# Fitting a nanobody loop to a YbaB/EbfC family protein

The surface covered by this nanobody consisted of a β-strand, an arginine-bearing loop at its end, and a neighbouring helix. It belonged to a YbaB/EbfC DNA-binding family protein from Mycobacteriaceae. All structures and outcomes here were computed, not measured in an assay.

Target sequence: MTGLADRVVARIARQRDLLHSLNEHCDAIRVRATTRNRAVSVEVDAMGGLTDLTLGSAATQLSPNDLSELIVNIGQTAAKAALSRRDQLVAQFRAEFDQLRADPSDEPHGNPT

Starting nanobody: QVQLVESGGGLVQAGGSLRLSCAASGRTVSTYDMGWFRQAQGKEREFVATITRSGGSTYYTNSVKGRFTISRDDATNTVYLQMNSLKPEDTAIYYCAAGRWIVTEDFLIEINTYYWGQGTQVTVSS

Predicted structure:
């Protein structure tokens, strides 16, 4: 009885720590995309939301319409990369979490000591 | 943890060459994209070159294409930047970095940069 309760608590603590780690890594996602000529640079968060926009001197050589299209395109590209990174982290978490649930060495099942 | 230490910077005349080295320690960097960035005084840090972890793909900012060559030697845990035909506008602090980046014709996308070196000064006199 005494060893089983300690093992269950330890397993739950490891699972909780893994979930907290996933949450922290996802919340920390920041993706910055910059044009090759540095006219536009954007930063997005884990949700693909814009958190920063920087215009360089090359941006002044674009028409307002061309600049607007470039900002939208680079923002969408950064958002896709941020969401793809988030999906990758979630997939890694699911694999690690499933290993914790499937590991029979953490359970005293079949061990009548 | 990875530590990145750059070397090979210095003063050189325009038209000259330098070879930068980035020695990694702590663990192998074979699983990272490796890159060089630079920062001129009063400017933001800018991408210069990257080489994928597979070692097959290299990408360069337009201003250095044809003049600079990035390479990696995973057996010695070292990344190099061969800089030829140097110009005064190449004057900057050059940083080695380990990360994950996507470079397209139009954009550089910094998904993550895990480690940065301390930087090495390159000064090109006219």
């Amino acid at each position: 009885m005494t060893g089983l309760a300690d093992r269950v608590v330890a397993r739950i603590a490891r699972q909780r720590d893994l979930l907290h780690s996933l949450n922290e890594h996802c919340d920390a996602i920041r993706v910055r995309a910059t044009t090759r000529n540095r006219a536009v640079s954007v930063e997005v968060d884990a949700m693909g939301g814009l958190t920063d926009l920087t215009l360089g001197s090359a941006a002044t050589q674009l028409s307002p319409n061309d600049l607007s299209e470039l900002i939208v395109n680079i923002g969408q590209t950064a958002a896709k990369a941020a969401l793809s990174r988030r999906d990758q982290l979630v997939a890694q978490f699911r694999a690690e979490f499933d290993q914790l649930r499937a590991d029979p060495s953490d359970e005293p099942h079949g061990n009548p000591t | 943890q990875v530590q990145l230490v750059e070397s090979g910077g210095g003063l050189v005349q325009a038209g000259g060459s330098l070879r930068l080295s980035c020695a990694a320690s702590g663990r192998t960097v074979s699983t990272y994209d490796m890159g060089w960035f630079r920062q001129a005084q009063g400017k933001e840090r800018e991408f210069v070159a990257t080489i994928t972890r597979s070692g097959g793909s290299t990408y360069y900012t337009n201003s250095v294409k044809g003049r600079f060559t990035i390479s990696r030697d995973d057996a010695t845990n070292t990344v190099y930047l061969q800089m030829n035909s140097l110009k005064p506008e190449d004057t900057a602090i050059y940083y080695c970095a380990a990360g994950r980046w996507i470079v397209t014709e139009d954009f550089l996308i910094e998904i993550n940069t895990y480690y940065w070196g301390q930087g090495t000064q390159v000064t090109v006199s006219s």

Numbering is sequential along each chain, without an antibody scheme, and residues are the nanobody's unless assigned to the target.

At the start, CDR3, the third hypervariable loop, lay along the target's strand. Asp106, Leu108 and Glu110 formed backbone-to-backbone hydrogen bonds with target Arg36, Thr34 and Arg32, respectively. The alternating residues Phe107, Ile109 and Ile111 rested against the helix, while framework Glu44 formed a salt bridge with target Arg38. Each candidate was made from the running best and compared with it.

## The loop along the target's strand

The Leu108His/Ile109Asn candidate was predicted to bind far less tightly than the starting design. Leu108 had paired with target Thr34 and Ile109 had leaned on target Thr77, but the variant could not be placed reliably. Making both hydrophobic residues polar may have undermined the pairing, though their effects could not be separated.

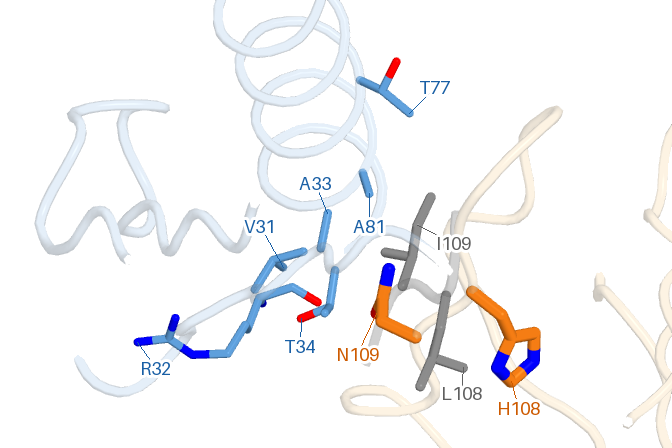
Leu108His/Ile109Asn near target Thr34 and Thr77, with old side chains gray, new ones orange and target residues blue. In every panel, a dashed line is a polar contact in that particular model; only those that persist from model to model count as bonds in the text.

Asp106Glu was predicted to be beneficial for binding and was carried forward. Glu106 kept both the negative charge and the backbone hydrogen bond with target Arg36. Its extra methylene may have positioned the carboxylate better near that arginine, but no new contact confirmed this.

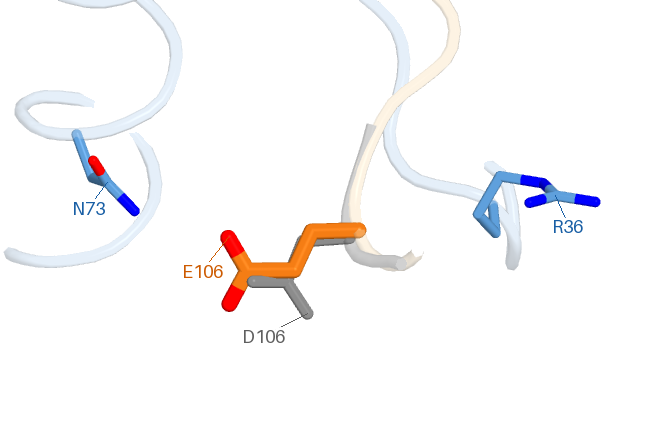
Asp106Glu beside target Arg36 and Asn73.

Glu110Pro left the nanobody a far weaker predicted binder. Glu110 had shared backbone hydrogen bonding with target Arg32, and no dependable complex emerged with proline. Proline lacks an amide hydrogen and restricts the backbone, both plausible obstacles to strand pairing.

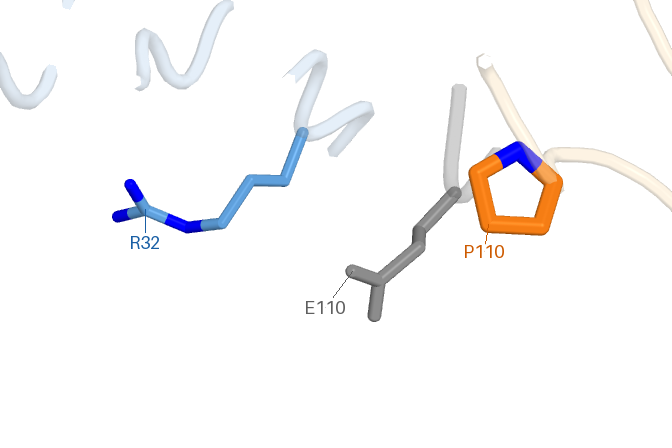
Glu110Pro beside target Arg32.

With Leu108Phe/Ile109Leu, binding was expected to be much looser than in the running best. The original pair had met target Thr34 and Thr77, whereas the variant's position was uncertain. Both replacements were hydrophobic, suggesting that size or branching also mattered at one or both sites.

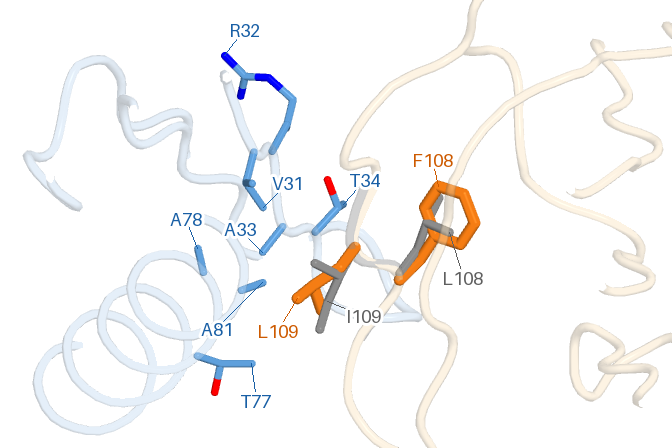
Leu108Phe/Ile109Leu near target Ala33, Thr34, Thr77 and Ala81.

Leu108Gln was computed to be highly detrimental. Glutamine could in principle have kept leucine's backbone bond to target Thr34, yet no clear binding arrangement appeared. This single substitution implied that the leucine side chain mattered too, perhaps by supporting the loop's shape.

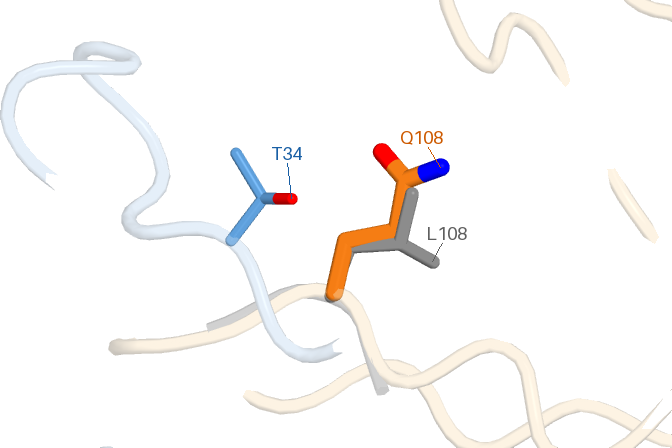
Leu108Gln beside target Thr34.

## The helix face and the target's arginines

Phe107Tyr/Glu110Gln gave an about equally good predicted binder, so the running best stayed unchanged. Tyr107 retained the ring's packing against target Thr35, Ile74 and Thr77, though not Leu70, and Gln110 kept the backbone bond to target Arg32. Together, an added hydroxyl and a lost charge seemed tolerable.

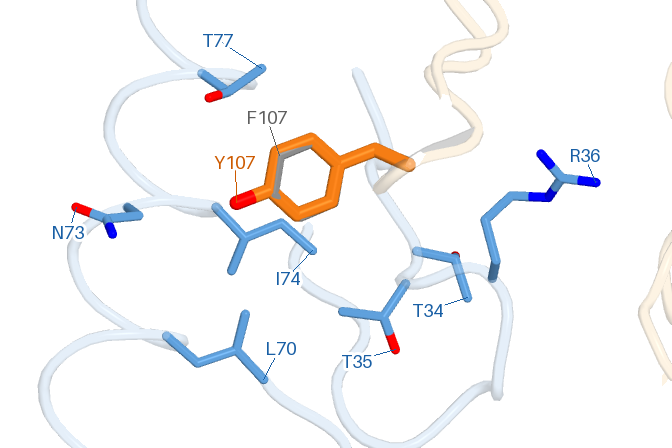
Phe107Tyr among target Thr35, Leu70, Ile74 and Thr77.

The Arg100Pro/Glu106Lys candidate was modelled as binding far less tightly. Arg100 had lacked a consistent partner in the running best, while Glu106 had paired with target Arg36. The variant had no trustworthy placement, possibly because proline distorted the loop or lysine repelled the target's arginine.

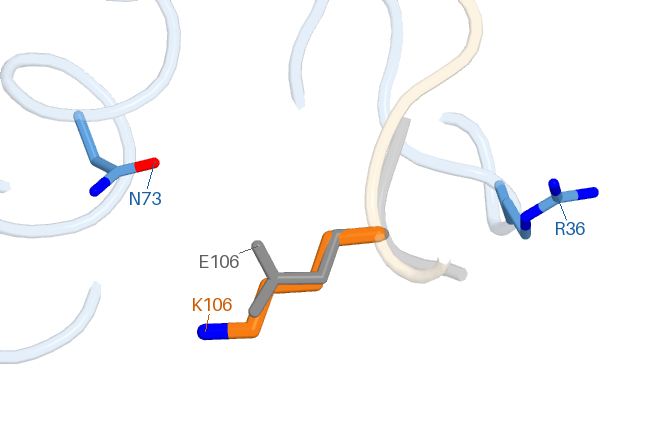
Glu106Lys beside target Arg36 and Asn73.

Thr104Asp/Phe107Leu was predicted to be detrimental. The backbone of Thr104 had bonded to target Arg36, and Phe107 had bridged strand and helix, but the new contacts could not be assigned reliably. Losing the broad ring was a plausible cost, although the added charge could also have contributed.

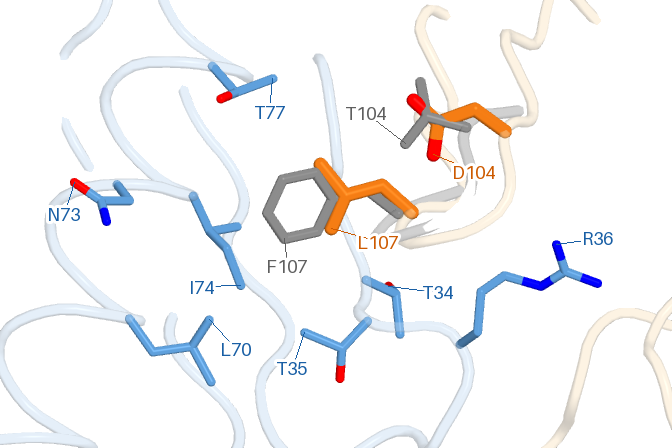
Thr104Asp/Phe107Leu near target Thr35, Arg36, Ile74 and Thr77.

Glu105Tyr/Tyr114Phe produced a much weaker computed binder. Glu105 had only grazed target Arg36, as Tyr114 had target Arg85, yet the variant found no convincing position. Such light contacts did not explain so large a loss.

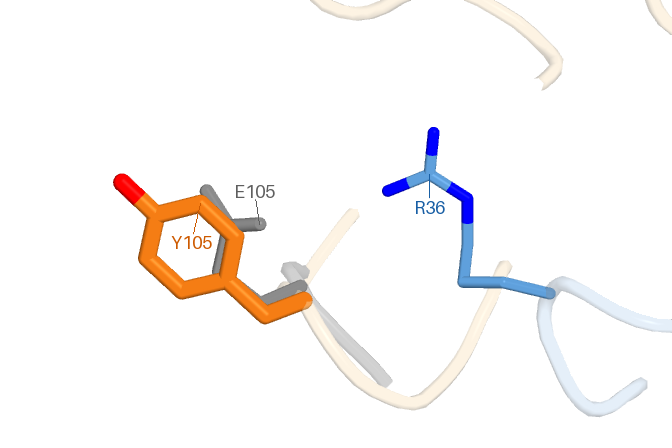
Glu105Tyr beside target Arg36.

## The strand and its flanks

The Trp101Phe/Glu110Gln candidate was predicted to bind more tightly and became the running best. Neither aromatic residue at 101 touched the target consistently, and Gln110 preserved the pairing with target Arg32. Further along, Asn112 gained side-chain hydrogen bonds to the backbone of target Ala28 and Arg30, plus backbone pairing with the latter, while Ile109 eased away from target Thr77. The smaller ring may have let the loop extend its pairing, but it was never tried without Gln110.

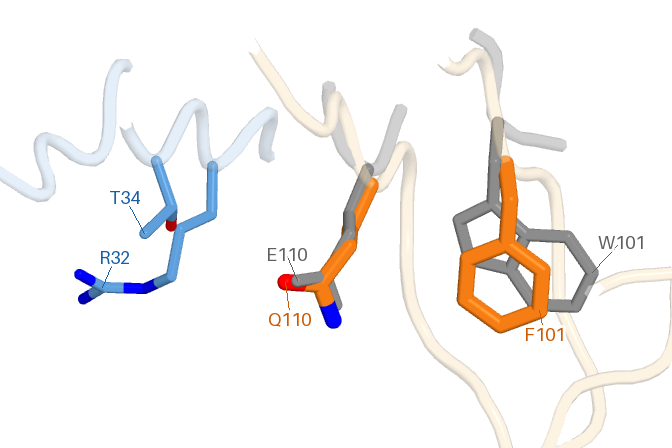
Trp101Phe/Glu110Gln with target Arg32 and Thr34.

Leu108Asp/Asn112Thr was expected to harm binding severely. It altered both the partner of target Thr34 and the asparagine that reached target Ala28 and Arg30, and no well-defined complex resulted. Either removing leucine's hydrophobic bulk or losing asparagine's amide could have been responsible.

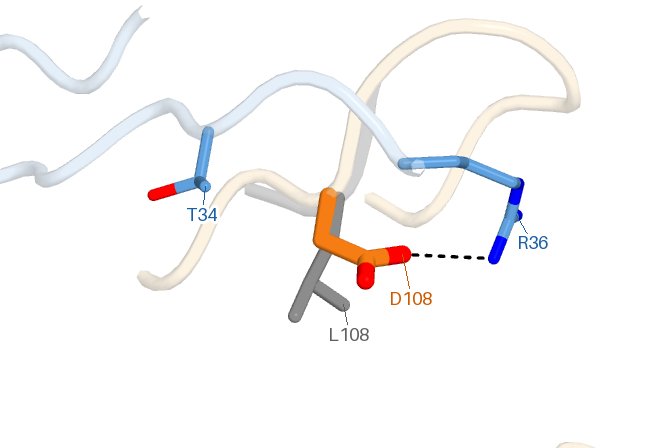
Leu108Asp beside target Thr34 and Arg36.

Ile109Thr left the nanobody a weaker predicted binder. Both residues made only glancing contact with target Val31, Arg32, Ala33, Thr77 and Ala81. Threonine kept the branching but was smaller and more polar, which probably suited this largely nonpolar patch less well.

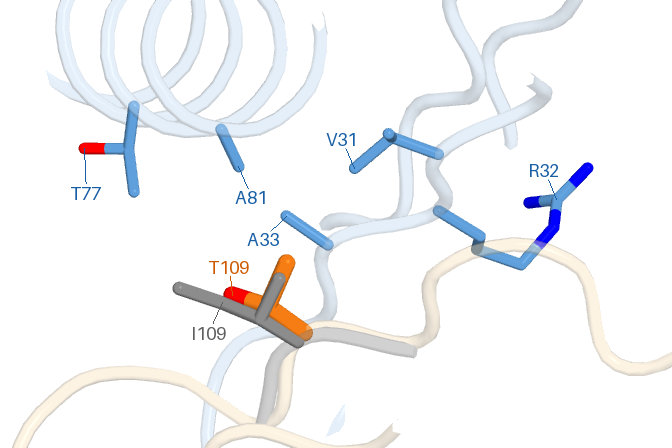
Ile109Thr among target Val31, Arg32, Ala33, Thr77 and Ala81.

With Glu105Arg/Phe107Tyr, computed binding was tighter, and both substitutions were kept. Arg105 brushed target Arg36 as glutamate had, and Tyr107 lay against target Thr34, Thr35, Ile74 and Thr77 as phenylalanine had. Asn112 lost its bond to target Ala28. These contacts did not explain the gain, which came despite a new positive charge near an arginine.

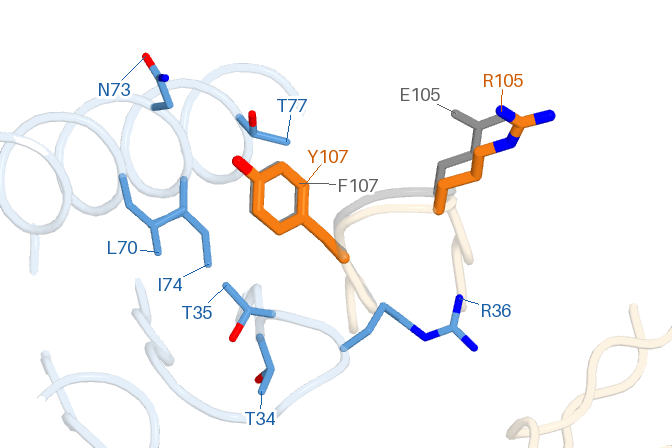
Glu105Arg/Phe107Tyr near target Thr34, Thr35, Arg36, Ile74 and Thr77.

Arg100Asn/Leu108Val was predicted to be strongly detrimental. Asn100 removed a positive charge close to target Arg85, and Val108 kept the backbone bond to target Thr34. Elsewhere, Ile111 gained packing against target Ala81, while Lys65 approached the like-charged target Arg36. Preserving the backbone bond was apparently insufficient, although neither substitution could be blamed alone.

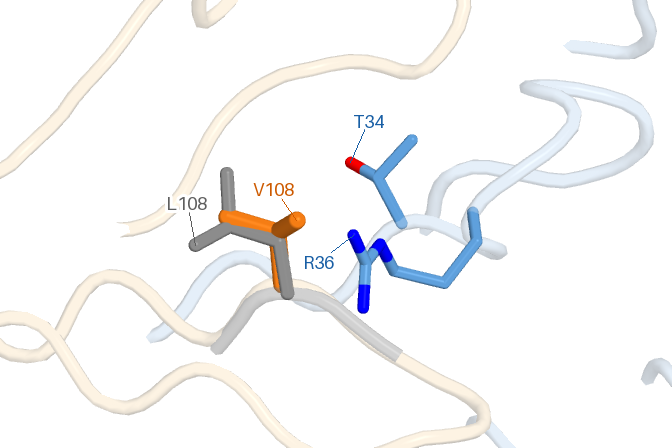
Leu108Val beside target Thr34 and Arg36.

Glu106Asp/Gln110Pro yielded a far weaker modelled binder. The replaced residues had paired with target Arg36 and Arg32, and the variant's binding geometry was unresolved. It undid an earlier gain and again put proline into the paired segment, so both changes may have hurt.

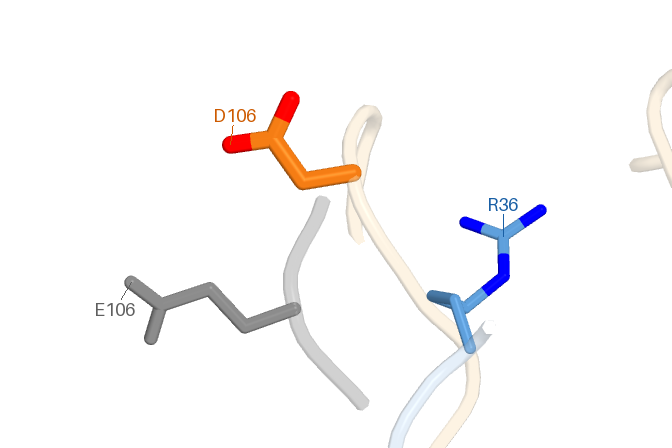
Glu106Asp beside target Arg36, with the variant laid onto the earlier design's pose.

## The ends and centre of CDR3

Taken alone, Arg100Tyr was predicted to loosen binding. Tyrosine removed the like-charge approach to target Arg85 but found no lasting contact, while Asn112 regained its bond to target Ala28. The contacts did not account for the loss; arginine may have offered packing or loop support that outweighed the repulsion.

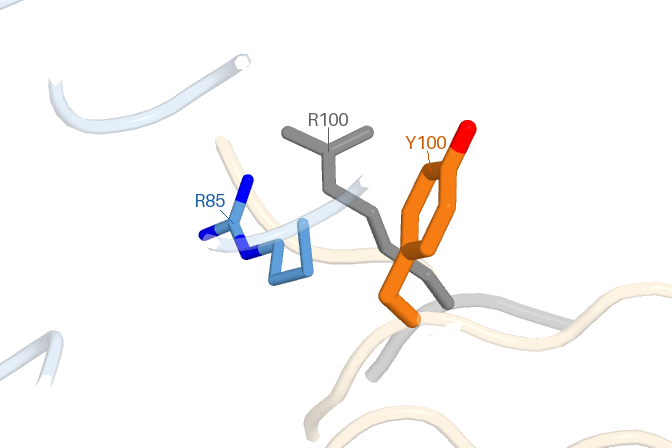
Arg100Tyr beside target Arg85.

Tyr59Asn/Tyr114Asp was computed to be beneficial and became the running best. Position 59, in CDR2, had no persistent target contact before or after. Asp114 gave up tyrosine's hydrogen bond to the backbone of target Ala28, and Asn112 bonded there instead. That exchange may have helped, but the Asn112 bond had also appeared with Arg100Tyr and so did not guarantee improvement.

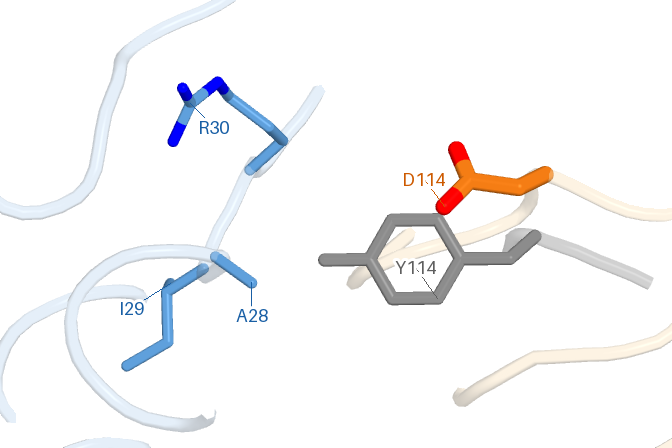
Tyr114Asp near target Ala28, Ile29 and Arg30.

Tyr107Met/Asn112Tyr left a much weaker predicted binder. Of the ring's packing partners, Met107 retained only target Thr77. Tyr112 rested on target Arg85 instead of hydrogen bonding to target Ala28 and Arg30. Arg100 also lost contact with target Arg85, and Ile111 its packing against target Val31, while Tyr60 bonded to target Arg36 and Lys65 drew near it. The interface appeared to have shifted after losing anchors at both ends of the paired segment.

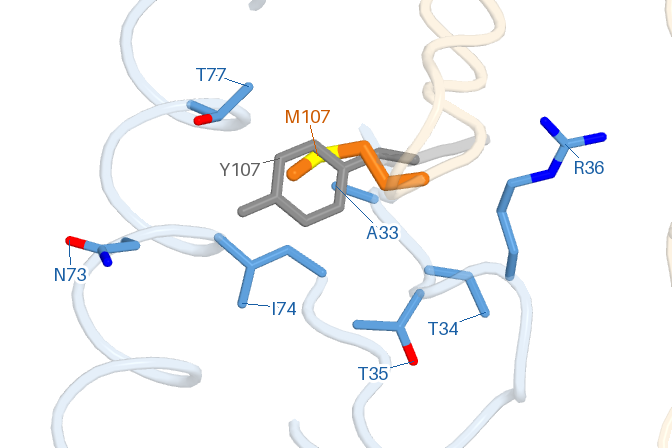
Tyr107Met among target Thr34, Thr35, Ile74 and Thr77.

The Ile109Gln/Gln110Tyr candidate was expected to bind far less tightly. Ile109 had sat lightly between the target's strand and helix, and Gln110 had paired with target Arg32; the variant could not be positioned with confidence. A polar residue at 109 may again have been unfavourable, though the bulky tyrosine could also have interfered.

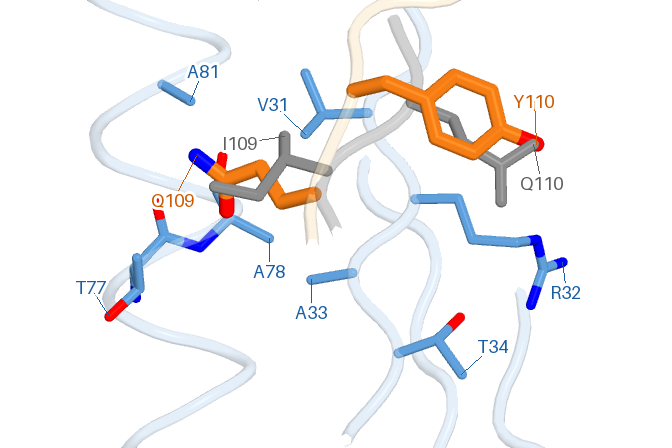
Ile109Gln/Gln110Tyr near target Val31, Arg32, Thr77 and Ala81.

## The interface as a whole

The overall best design carried Tyr59Asn/Trp101Phe/Glu105Arg/Asp106Glu/Phe107Tyr/Glu110Gln/Tyr114Asp. It was predicted to bind far better than the starting nanobody, with a confidently modelled interface.

Final nanobody: QVQLVESGGGLVQAGGSLRLSCAASGRTVSTYDMGWFRQAQGKEREFVATITRSGGSTNYTNSVKGRFTISRDDATNTVYLQMNSLKPEDTAIYYCAAGRFIVTREYLIQINTDYWGQGTQVTVSS

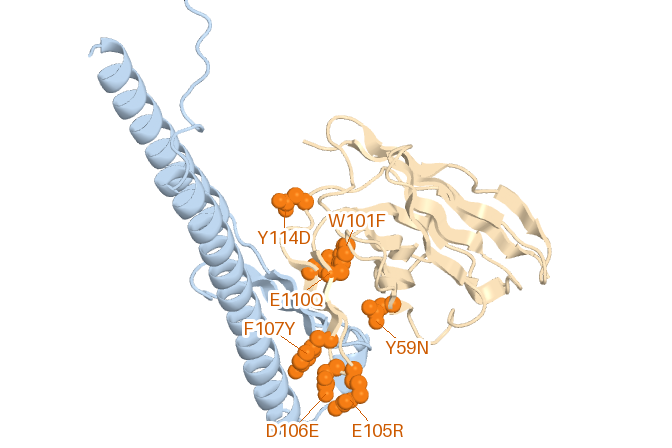
The whole final complex, with the target pale blue, the nanobody pale orange and side chains that differ from the start as orange spheres.

The predictions favoured a CDR3 whose backbone at 106, 108, 110 and 112 paired with target Arg36, Thr34, Arg32 and Arg30. Along it, they preferred glutamate over aspartate at 106, leucine at 108, glutamine or glutamate at 110, and asparagine at 112, whose amide reached the target's backbone. Facing the helix, they favoured an aromatic ring at 107 and isoleucine at 109, with the unvaried Ile111 lying against target Val31 and Arg85. Around this core, Arg100 also rested against target Arg85, the Thr104 backbone bonded to target Arg36, and framework Glu44 and Glu46 formed salt bridges with target Arg38.

The predictions disfavoured candidates with proline in the paired segment, a polar residue at 109, no ring at 107, or any tested replacement of Arg100, Leu108 or Asn112, though much of that evidence came from paired substitutions. Charge matching alone was a poor guide to this arginine-rich surface. The favoured designs preserved the strand pairing and its hydrophobic neighbours, with conservative changes in the core and larger ones at the edges.